The target is a UPF0506 domain-containing protein from Digenea, numbered sequentially: MQFTQTTSIFTALLMLLVVSNTERCGQLGEKCSRFYKDQLPCCWPNKCQQVDEYTGKCVTCIKTDEFCVDSSECCSKSCHLYLCT
The starting binder is an antibody Fv with a heavy chain (HC, the VH) and a light chain (LC, the VL), each numbered sequentially: VH: EVQLVESGGGLVQPGGSLRLSCAASGFEYVLYFDHWVRQAPGKGLEWVGALLLNDRTRYNSNLKSRFTISRDTSKNTVYLQMNSLRAEDTAVYYCARRGFTKGGLTQLYWGQGTLVTVSS VL: DIQMTQSPSSLSASVGDRVTITCRASESIGSALSWYQQKPGKAPKLLIYNADTLESGVPSRFSGSGSGTDFTLTISSLQPEDFATYYCKQEYSTSRTFGQGTKVEIK

Modelled complex:
Amino acid sequence: MQFTQTTSIFTALLMLLVVSNTERCGQLGEKCSRFYKDQLPCCWPNKCQQVDEYTGKCVTCIKTDEFCVDSSECCSKSCHLYLCT
Amino acid sequence: EVQLVESGGGLVQPGGSLRLSCAASGFEYVLYFDHWVRQAPGKGLEWVGALLLNDRTRYNSNLKSRFTISRDTSKNTVYLQMNSLRAEDTAVYYCARRGFTKGGLTQLYWGQGTLVTVSS
Amino acid sequence: DIQMTQSPSSLSASVGDRVTITCRASESIGSALSWYQQKPGKAPKLLIYNADTLESGVPSRFSGSGSGTDFTLTISSLQPEDFATYYCKQEYSTSRTFGQGTKVEIK
Repeated sequence: MQFTQTTSIFTALLMLLVVSNTERCGQLGEKCSRFYKDQLPCCWPNKCQQVDEYTGKCVTCIKTDEFCVDSSECCSKSCHLYLCT
Repeated sequence: EVQLVESGGGLVQPGGSLRLSCAASGFEYVLYFDHWVRQAPGKGLEWVGALLLNDRTRYNSNLKSRFTISRDTSKNTVYLQMNSLRAEDTAVYYCARRGFTKGGLTQLYWGQGTLVTVSS
Repeated sequence: DIQMTQSPSSLSASVGDRVTITCRASESIGSALSWYQQKPGKAPKLLIYNADTLESGVPSRFSGSGSGTDFTLTISSLQPEDFATYYCKQEYSTSRTFGQGTKVEIK
């Protein structure tokens, strides 16, 4: 009983911290950038689909023929020569 | 030996059209953002527009009605189509290219420019 | 369009001087600011992007700072080859704009 209560309080504090950190990330459709330091990262597990030197858009997965560095980022799960296949 | 070479400049009458070319060679990267920048004699720099991934474009808001940027990938060449030319379009036109990789943006390279003169 | 205003329009300085050029945006542009050097008869050269990131091959005497609306290019110890005109450019909006330029003359 005491462990259960202590675990619940600790879990609630962790959720508050997580929610606070999540609110400081970019939501789906919001601006992001892989190249600019002043842009917020996309909320996990979303990816930044880069558009130009400055601007990207937060997406659930990066679309075919868009810039990628890792296959897990792509809707296809395949990144070849920096483009989602 | 990375190179960008502009061509197609020359004398044209007001109301005319001209297509500039930017031929690229020696680049190792597969992805680029390409830009056109112009400079009237004795004046400052003016950004004209950019060519992005998937032939997406951006334009100087004052020029977008008359200027179009495109590419021919088989010739590794970017174009600037200029229509309804005016005296104020007289300038040296530069192309510039910036690659990008997983490490970020690469070095920005420039051509040496081509002169366009719009004169009656 | 976002207007970029540079200050001063021109300056003269001696070799070894610390030179400061400022650029002010008509609205906040975050860190989306680049600095360029241009010598007479030559294409421009990118010095700094992302407000404070030095382009590859640019001497460390060049530095940039600022965010929002106010930005500064600094040359810590002016060299004879730094005679040039300097431009800022905002990359925040889809229609990029340059400042009007600052001419740096060496005494």
Everything that follows is computed, not measured: the structures are modelled, and each ranking reflects how favorably a model judges the interface.

The first mutant makes one change in the third light-chain loop, CDR-L3: LC R96K. It ranks about level with the starting design, which stays the running best. LC R96 forms salt bridges with the target's D52 and E53, while LC K96 keeps only the one to D52. Both side chains are positively charged, and that shared charge is probably why the swap matters so little here.

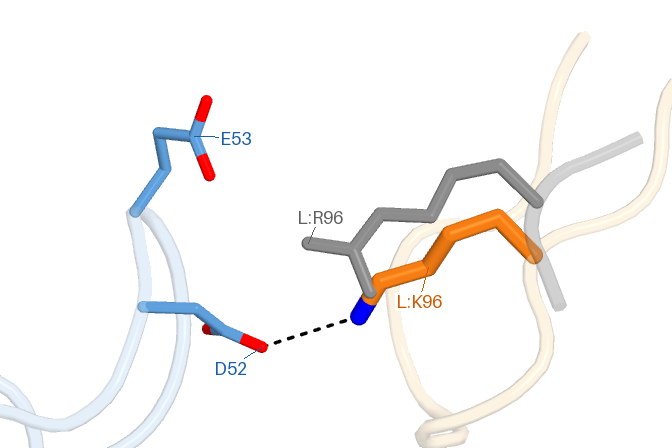
LC R96K beside the target's D52 and E53, with the old side chain in gray, the new one in orange and the target's residues in blue. Here and below, any dashes link polar atoms that lie close in one sampled model; a bond that most other predictions lack is treated as absent in the text.

The next mutant combines HC R56L in CDR-H2, HC L105I in CDR-H3 and LC Y92D in CDR-L3. It ranks far below the running best, which is kept. Beforehand, HC R56 pairs with the target's E66 in a salt bridge, HC L105 rests against the target's F35 and E53, and LC Y92 has only slight contact with the target's K31. Afterwards, the model can't place any of the three new side chains with confidence. The contacts therefore don't explain the drop, and nothing here shows which change is responsible.

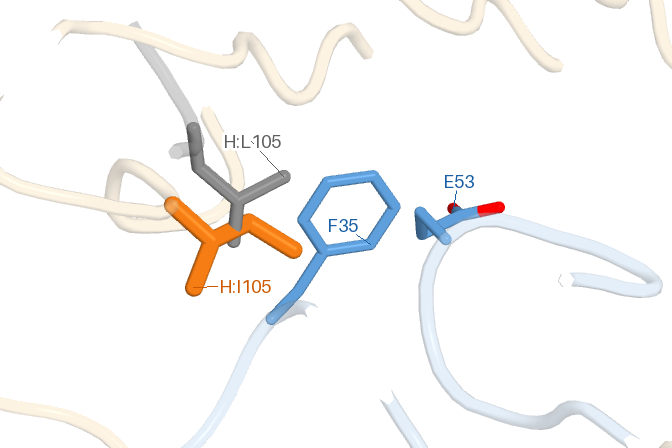
HC L105I beside the target's F35 and E53.

Two heavy-chain changes come next, HC F33Y in CDR-H1 and HC K102E in CDR-H3. Together they are predicted to boost binding, and this mutant becomes the running best. HC F33 lies against the target's D52 and E53; HC Y33 keeps both and also reaches V51. HC K102 touches the target's V69 and Y82, and HC E102 keeps those contacts while adding a hydrogen bond to Y82. Elsewhere HC R98 gains contact with the target's E53, while LC S31 loses its hydrogen bond to D38 and LC A32 its contact with Y36. The extra polar contact may help, but the two changes aren't separated.

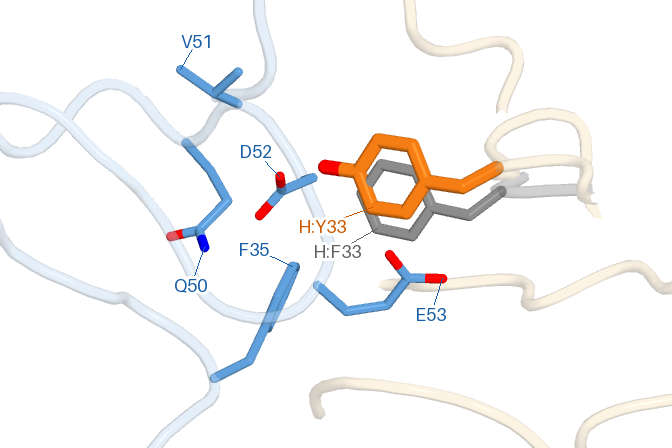
HC F33Y beside the target's F35, Q50, V51, D52 and E53.

In CDR-L1, the change is LC A32M. This mutant scores below the running best, so alanine stays. LC A32 sits against the target's Y54; LC M32 gives up that contact and touches T55 instead. Methionine is much larger than alanine, and its bulk is probably a poor fit for this spot.

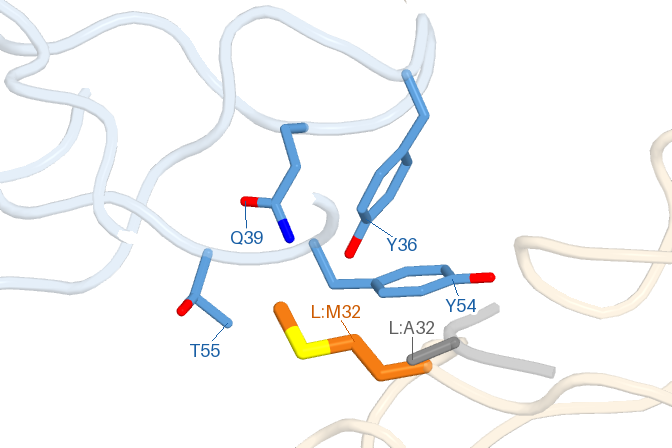
LC A32M beside the target's Y36, Q39, Y54 and T55.

HC R56L is now tried alone in CDR-H2. The mutant ranks about the same as the running best, and arginine is retained. HC R56 has its salt bridge with the target's E66, whereas HC L56 makes only a light contact with V51. The neighboring HC N54 also loses its packing against the target's D65. The contacts alone would suggest a cost, so they don't explain this result; perhaps the salt bridge contributes little in the model.

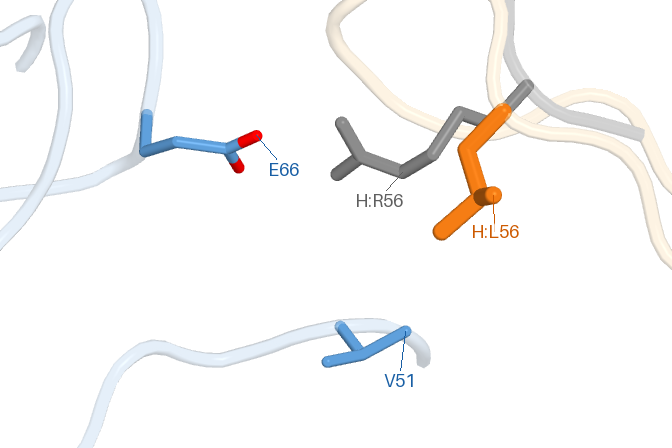
HC R56L beside the target's V51 and E66.

The following mutant pairs HC Y29S in CDR-H1 with HC F100L in CDR-H3. It ranks far worse than the running best and isn't carried forward. HC position 29 has no steady contact with the target before or after. HC F100 lies against the target's F35 and F67, and HC L100 still does. The one recorded loss is HC Y33's contact with the target's V51. That seems too little to account for so large a drop, and the pair leaves the blame unassigned.

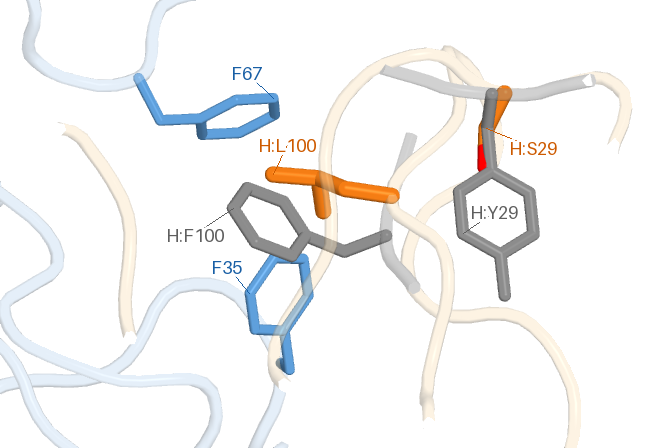
HC F100L and HC Y29S, with the target's F35 and F67.

Three loops change at once in HC L31D (CDR-H1), HC F100I (CDR-H3) and LC R96T (CDR-L3). Predicted binding is greatly diminished, and the running best stands. HC L31 nestles among the target's F67, Y82 and L83, HC F100 covers F35 and F67, and LC R96 holds a salt bridge with D52. None of the replacements is placed with confidence. Aspartate brings a charge to a largely hydrophobic patch and threonine removes one that pairs with D52, so either could plausibly hurt, but the changes can't be told apart.

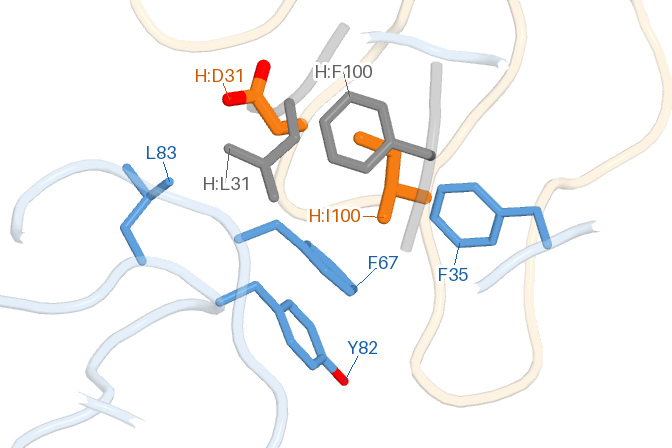
HC F100I and HC L31D, with the target's F35, F67, Y82 and L83.

A single change in CDR-H2 follows: HC N54G. The mutant ranks lower than the running best, and asparagine stays. HC N54 hydrogen-bonds to the backbone of the target's D65 and to E66, and also packs against D65. HC G54 keeps only a slight touch on D65. Glycine has no side chain with which to make those bonds, which likely explains the loss.

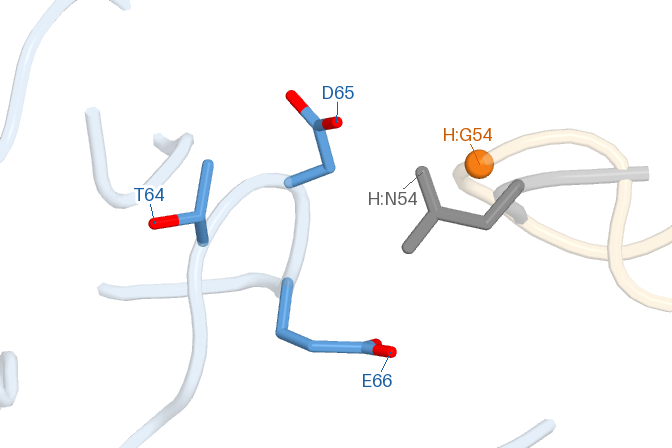
HC N54G beside the target's T64, D65 and E66.

Also in CDR-H2, the next change is HC L52Y. This mutant scores above the running best and takes its place. HC L52 lies against the target's V51 and D52; HC Y52 contacts D52 and E53 and forms a hydrogen bond with E53. Around it, HC L53 gains contact with the target's E66 and F67, and HC Y33 trades V51 for F35, while HC R98 lets go of E53. Tyrosine has a polar hydroxyl that leucine lacks, which probably suits this acidic stretch.

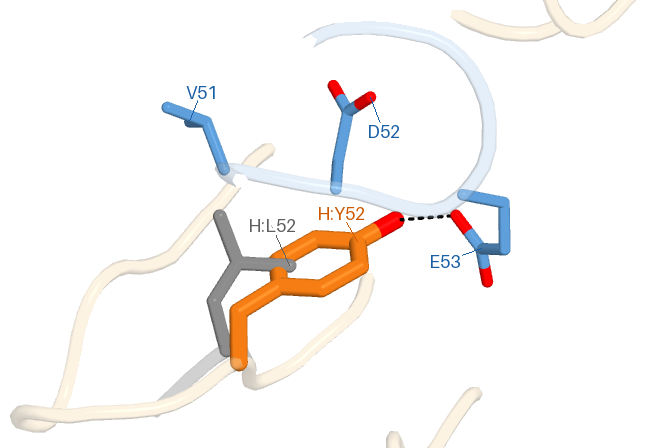
HC L52Y beside the target's V51, D52 and E53.

In CDR-H3, HC L105W is tested. It ranks worse, and the running best is unchanged. HC L105 touches the target's F35 and E53, but HC W105 touches only F35. Nearby, HC Y33 loses F35 and D52, and HC E102 loses V69 but gains a backbone hydrogen bond to Y82. HC L53 also gains L83, and HC F100 gains Y82. The large tryptophan ring may be unsettling its neighbors more than those gains repay.

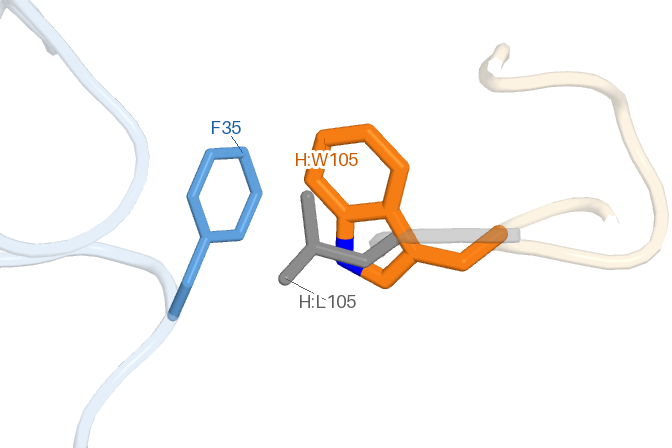
HC L105W beside the target's F35, with the old binder laid onto the new pose.

Back in CDR-H2, the change is HC L53T. The mutant is predicted to diminish binding, so leucine remains. HC L53 rests on the target's E66 and F67. HC T53 forms a hydrogen bond with E66 but no longer contacts F67. Threonine is smaller and more polar, and the lost hydrophobic contact probably outweighs the new bond.

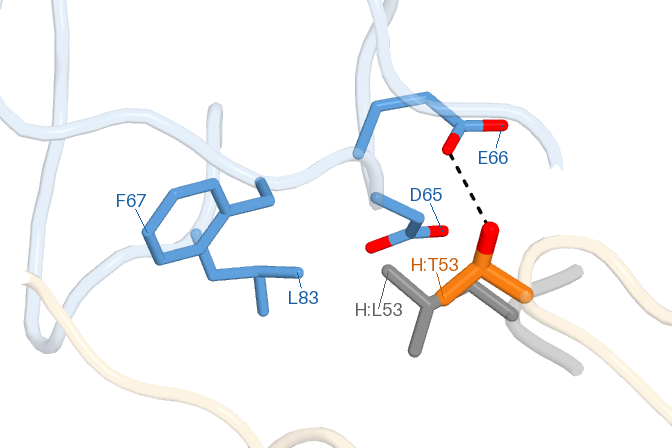
HC L53T beside the target's D65, E66, F67 and L83.

Another triple mutant joins HC L31A (CDR-H1), HC F100L (CDR-H3) and LC Y92F (CDR-L3). It ranks higher than its predecessor and becomes the running best. HC L31 touches the target's F67, Y82 and L83; HC A31 keeps the last two. HC L100 covers F35 and F67 just as HC F100 does, and LC F92 stays on Y54 as LC Y92 does. Elsewhere HC L53 gains the target's L83 and HC T101 gains Y82, while HC Y33 loses F35. Trimming bulk may let neighbors settle closer, but no single change can claim the gain.

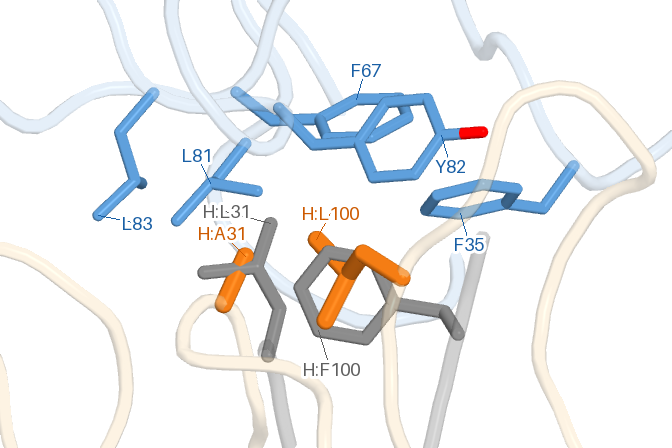
HC L31A and HC F100L, with the target's F35, F67, L81, Y82 and L83.

The next pair is HC Y33F in CDR-H1 and LC N50L in CDR-L2. The mutant ranks far below the running best, which is kept. HC F33 holds the same target residues as HC Y33, D52 and E53, and LC L50 keeps Y36 and adds Y54. Other new contacts appear too, but HC Y52 loses its packing on the target's E53, HC N54 its hydrogen bond to the backbone of T64, and HC R56 its contact with V51. Both changes replace a polar side chain with a hydrophobic one, which may be the trouble, though their shares are unknown.

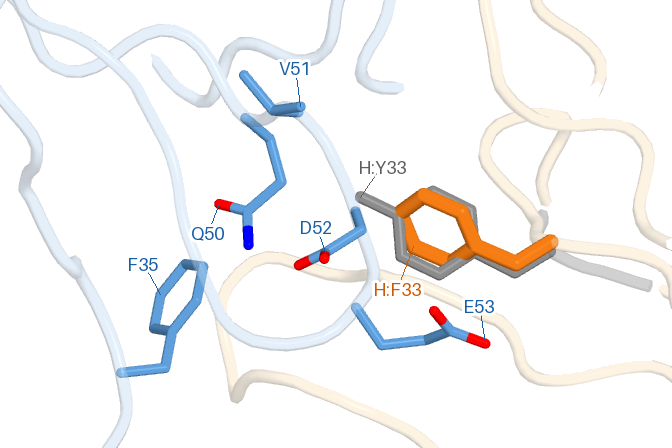
HC Y33F beside the target's F35, Q50, V51, D52 and E53.

HC L100F in CDR-H3 is then combined with LC A32G in CDR-L1. This mutant scores below the running best and is set aside. HC F100 meets the target's F35 and F67, as HC L100 does. LC A32 sits against Y54, while LC G32 only grazes Y36 and Y54. HC N54 also loses its packing on D65, and HC L105 its contact with E53. Glycine's smaller surface may contribute, but the pair doesn't settle it.

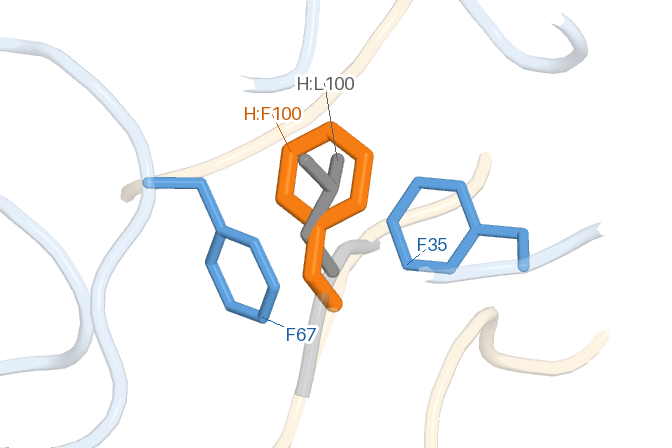
HC L100F beside the target's F35 and F67.

With HC L100A, the same CDR-H3 position changes alone. The mutant ranks far worse, and leucine stays. HC A100 still touches the target's F35 and F67, and the light chain even gains contacts: LC S31 with Y36, including a backbone hydrogen bond, and LC S34 with a hydrogen bond to Y54. Yet HC Y52 loses both its hydrogen bond to and its packing on E53, and HC N54 its packing on D65. Alanine is probably too small to fill the space beside the two phenylalanines.

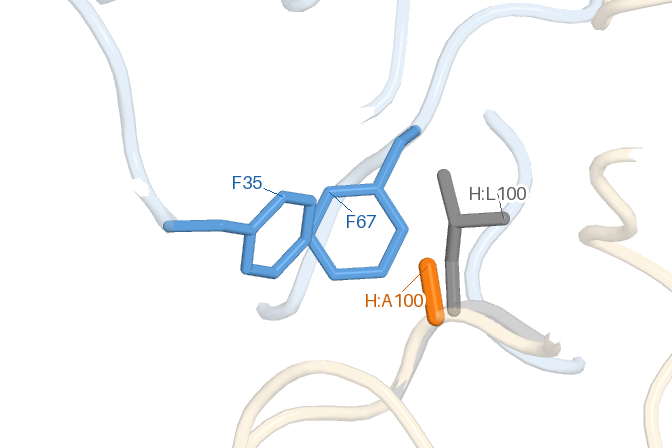
HC L100A beside the target's F35 and F67.

The overall best is therefore the mutant that brought in HC A31, HC L100 and LC F92, on top of HC Y33, HC Y52 and HC E102. It ranks far better than the starting design, and its modelled interface is confident: VH: EVQLVESGGGLVQPGGSLRLSCAASGFEYVAYYDHWVRQAPGKGLEWVGALYLNDRTRYNSNLKSRFTISRDTSKNTVYLQMNSLRAEDTAVYYCARRGLTEGGLTQLYWGQGTLVTVSS VL: DIQMTQSPSSLSASVGDRVTITCRASESIGSALSWYQQKPGKAPKLLIYNADTLESGVPSRFSGSGSGTDFTLTISSLQPEDFATYYCKQEFSTSRTFGQGTKVEIK

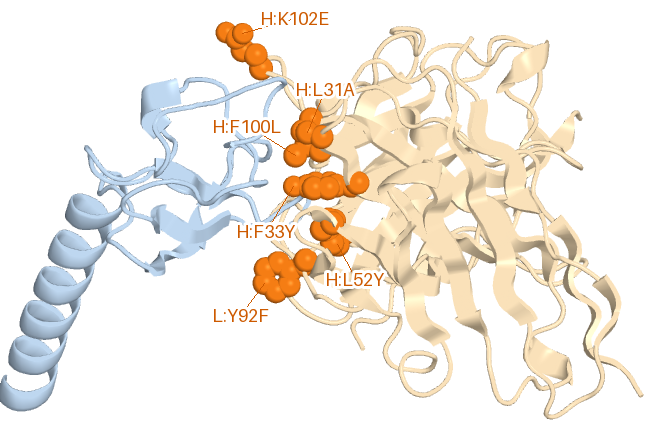
The whole final complex, with the target in pale blue, the binder in pale orange and the side chains that differ from the start as orange spheres.

What the predictions favor on this target is a heavy chain that meets two kinds of surface. Along the acidic stretch at D52 and E53, HC 52 wants tyrosine, which improves on leucine by itself. Tyrosine also looks favorable at HC 33, though it was only ever changed alongside something else. On the light-chain side, LC 96 accepts either arginine or lysine, so a positive charge appears to be what counts.

Around F35, F67, Y82 and L83, the interface favors hydrophobic side chains of the right size. Leucine suits HC 53 better than threonine and HC 105 better than tryptophan. At HC 100, leucine is clearly preferred to alanine, while its standing against phenylalanine is blurred by accompanying changes. Alanine sits well at HC 31 in the final design, and a negative charge there is a risk, though not one tested alone. Glutamate at HC 102 likewise arrived with a partner.

HC 54 needs asparagine, whose side chain can hydrogen-bond near D65 and E66. HC 56 is more forgiving, since leucine alone ranked about level with arginine. LC 32 favors alanine over methionine, and glycine there looks doubtful. The predictions advise against trimming HC 100 to alanine, forcing bulk into HC 105 or LC 32, or giving up the polar side chain at HC 54. They also show that keeping the same contacts doesn't guarantee the same ranking.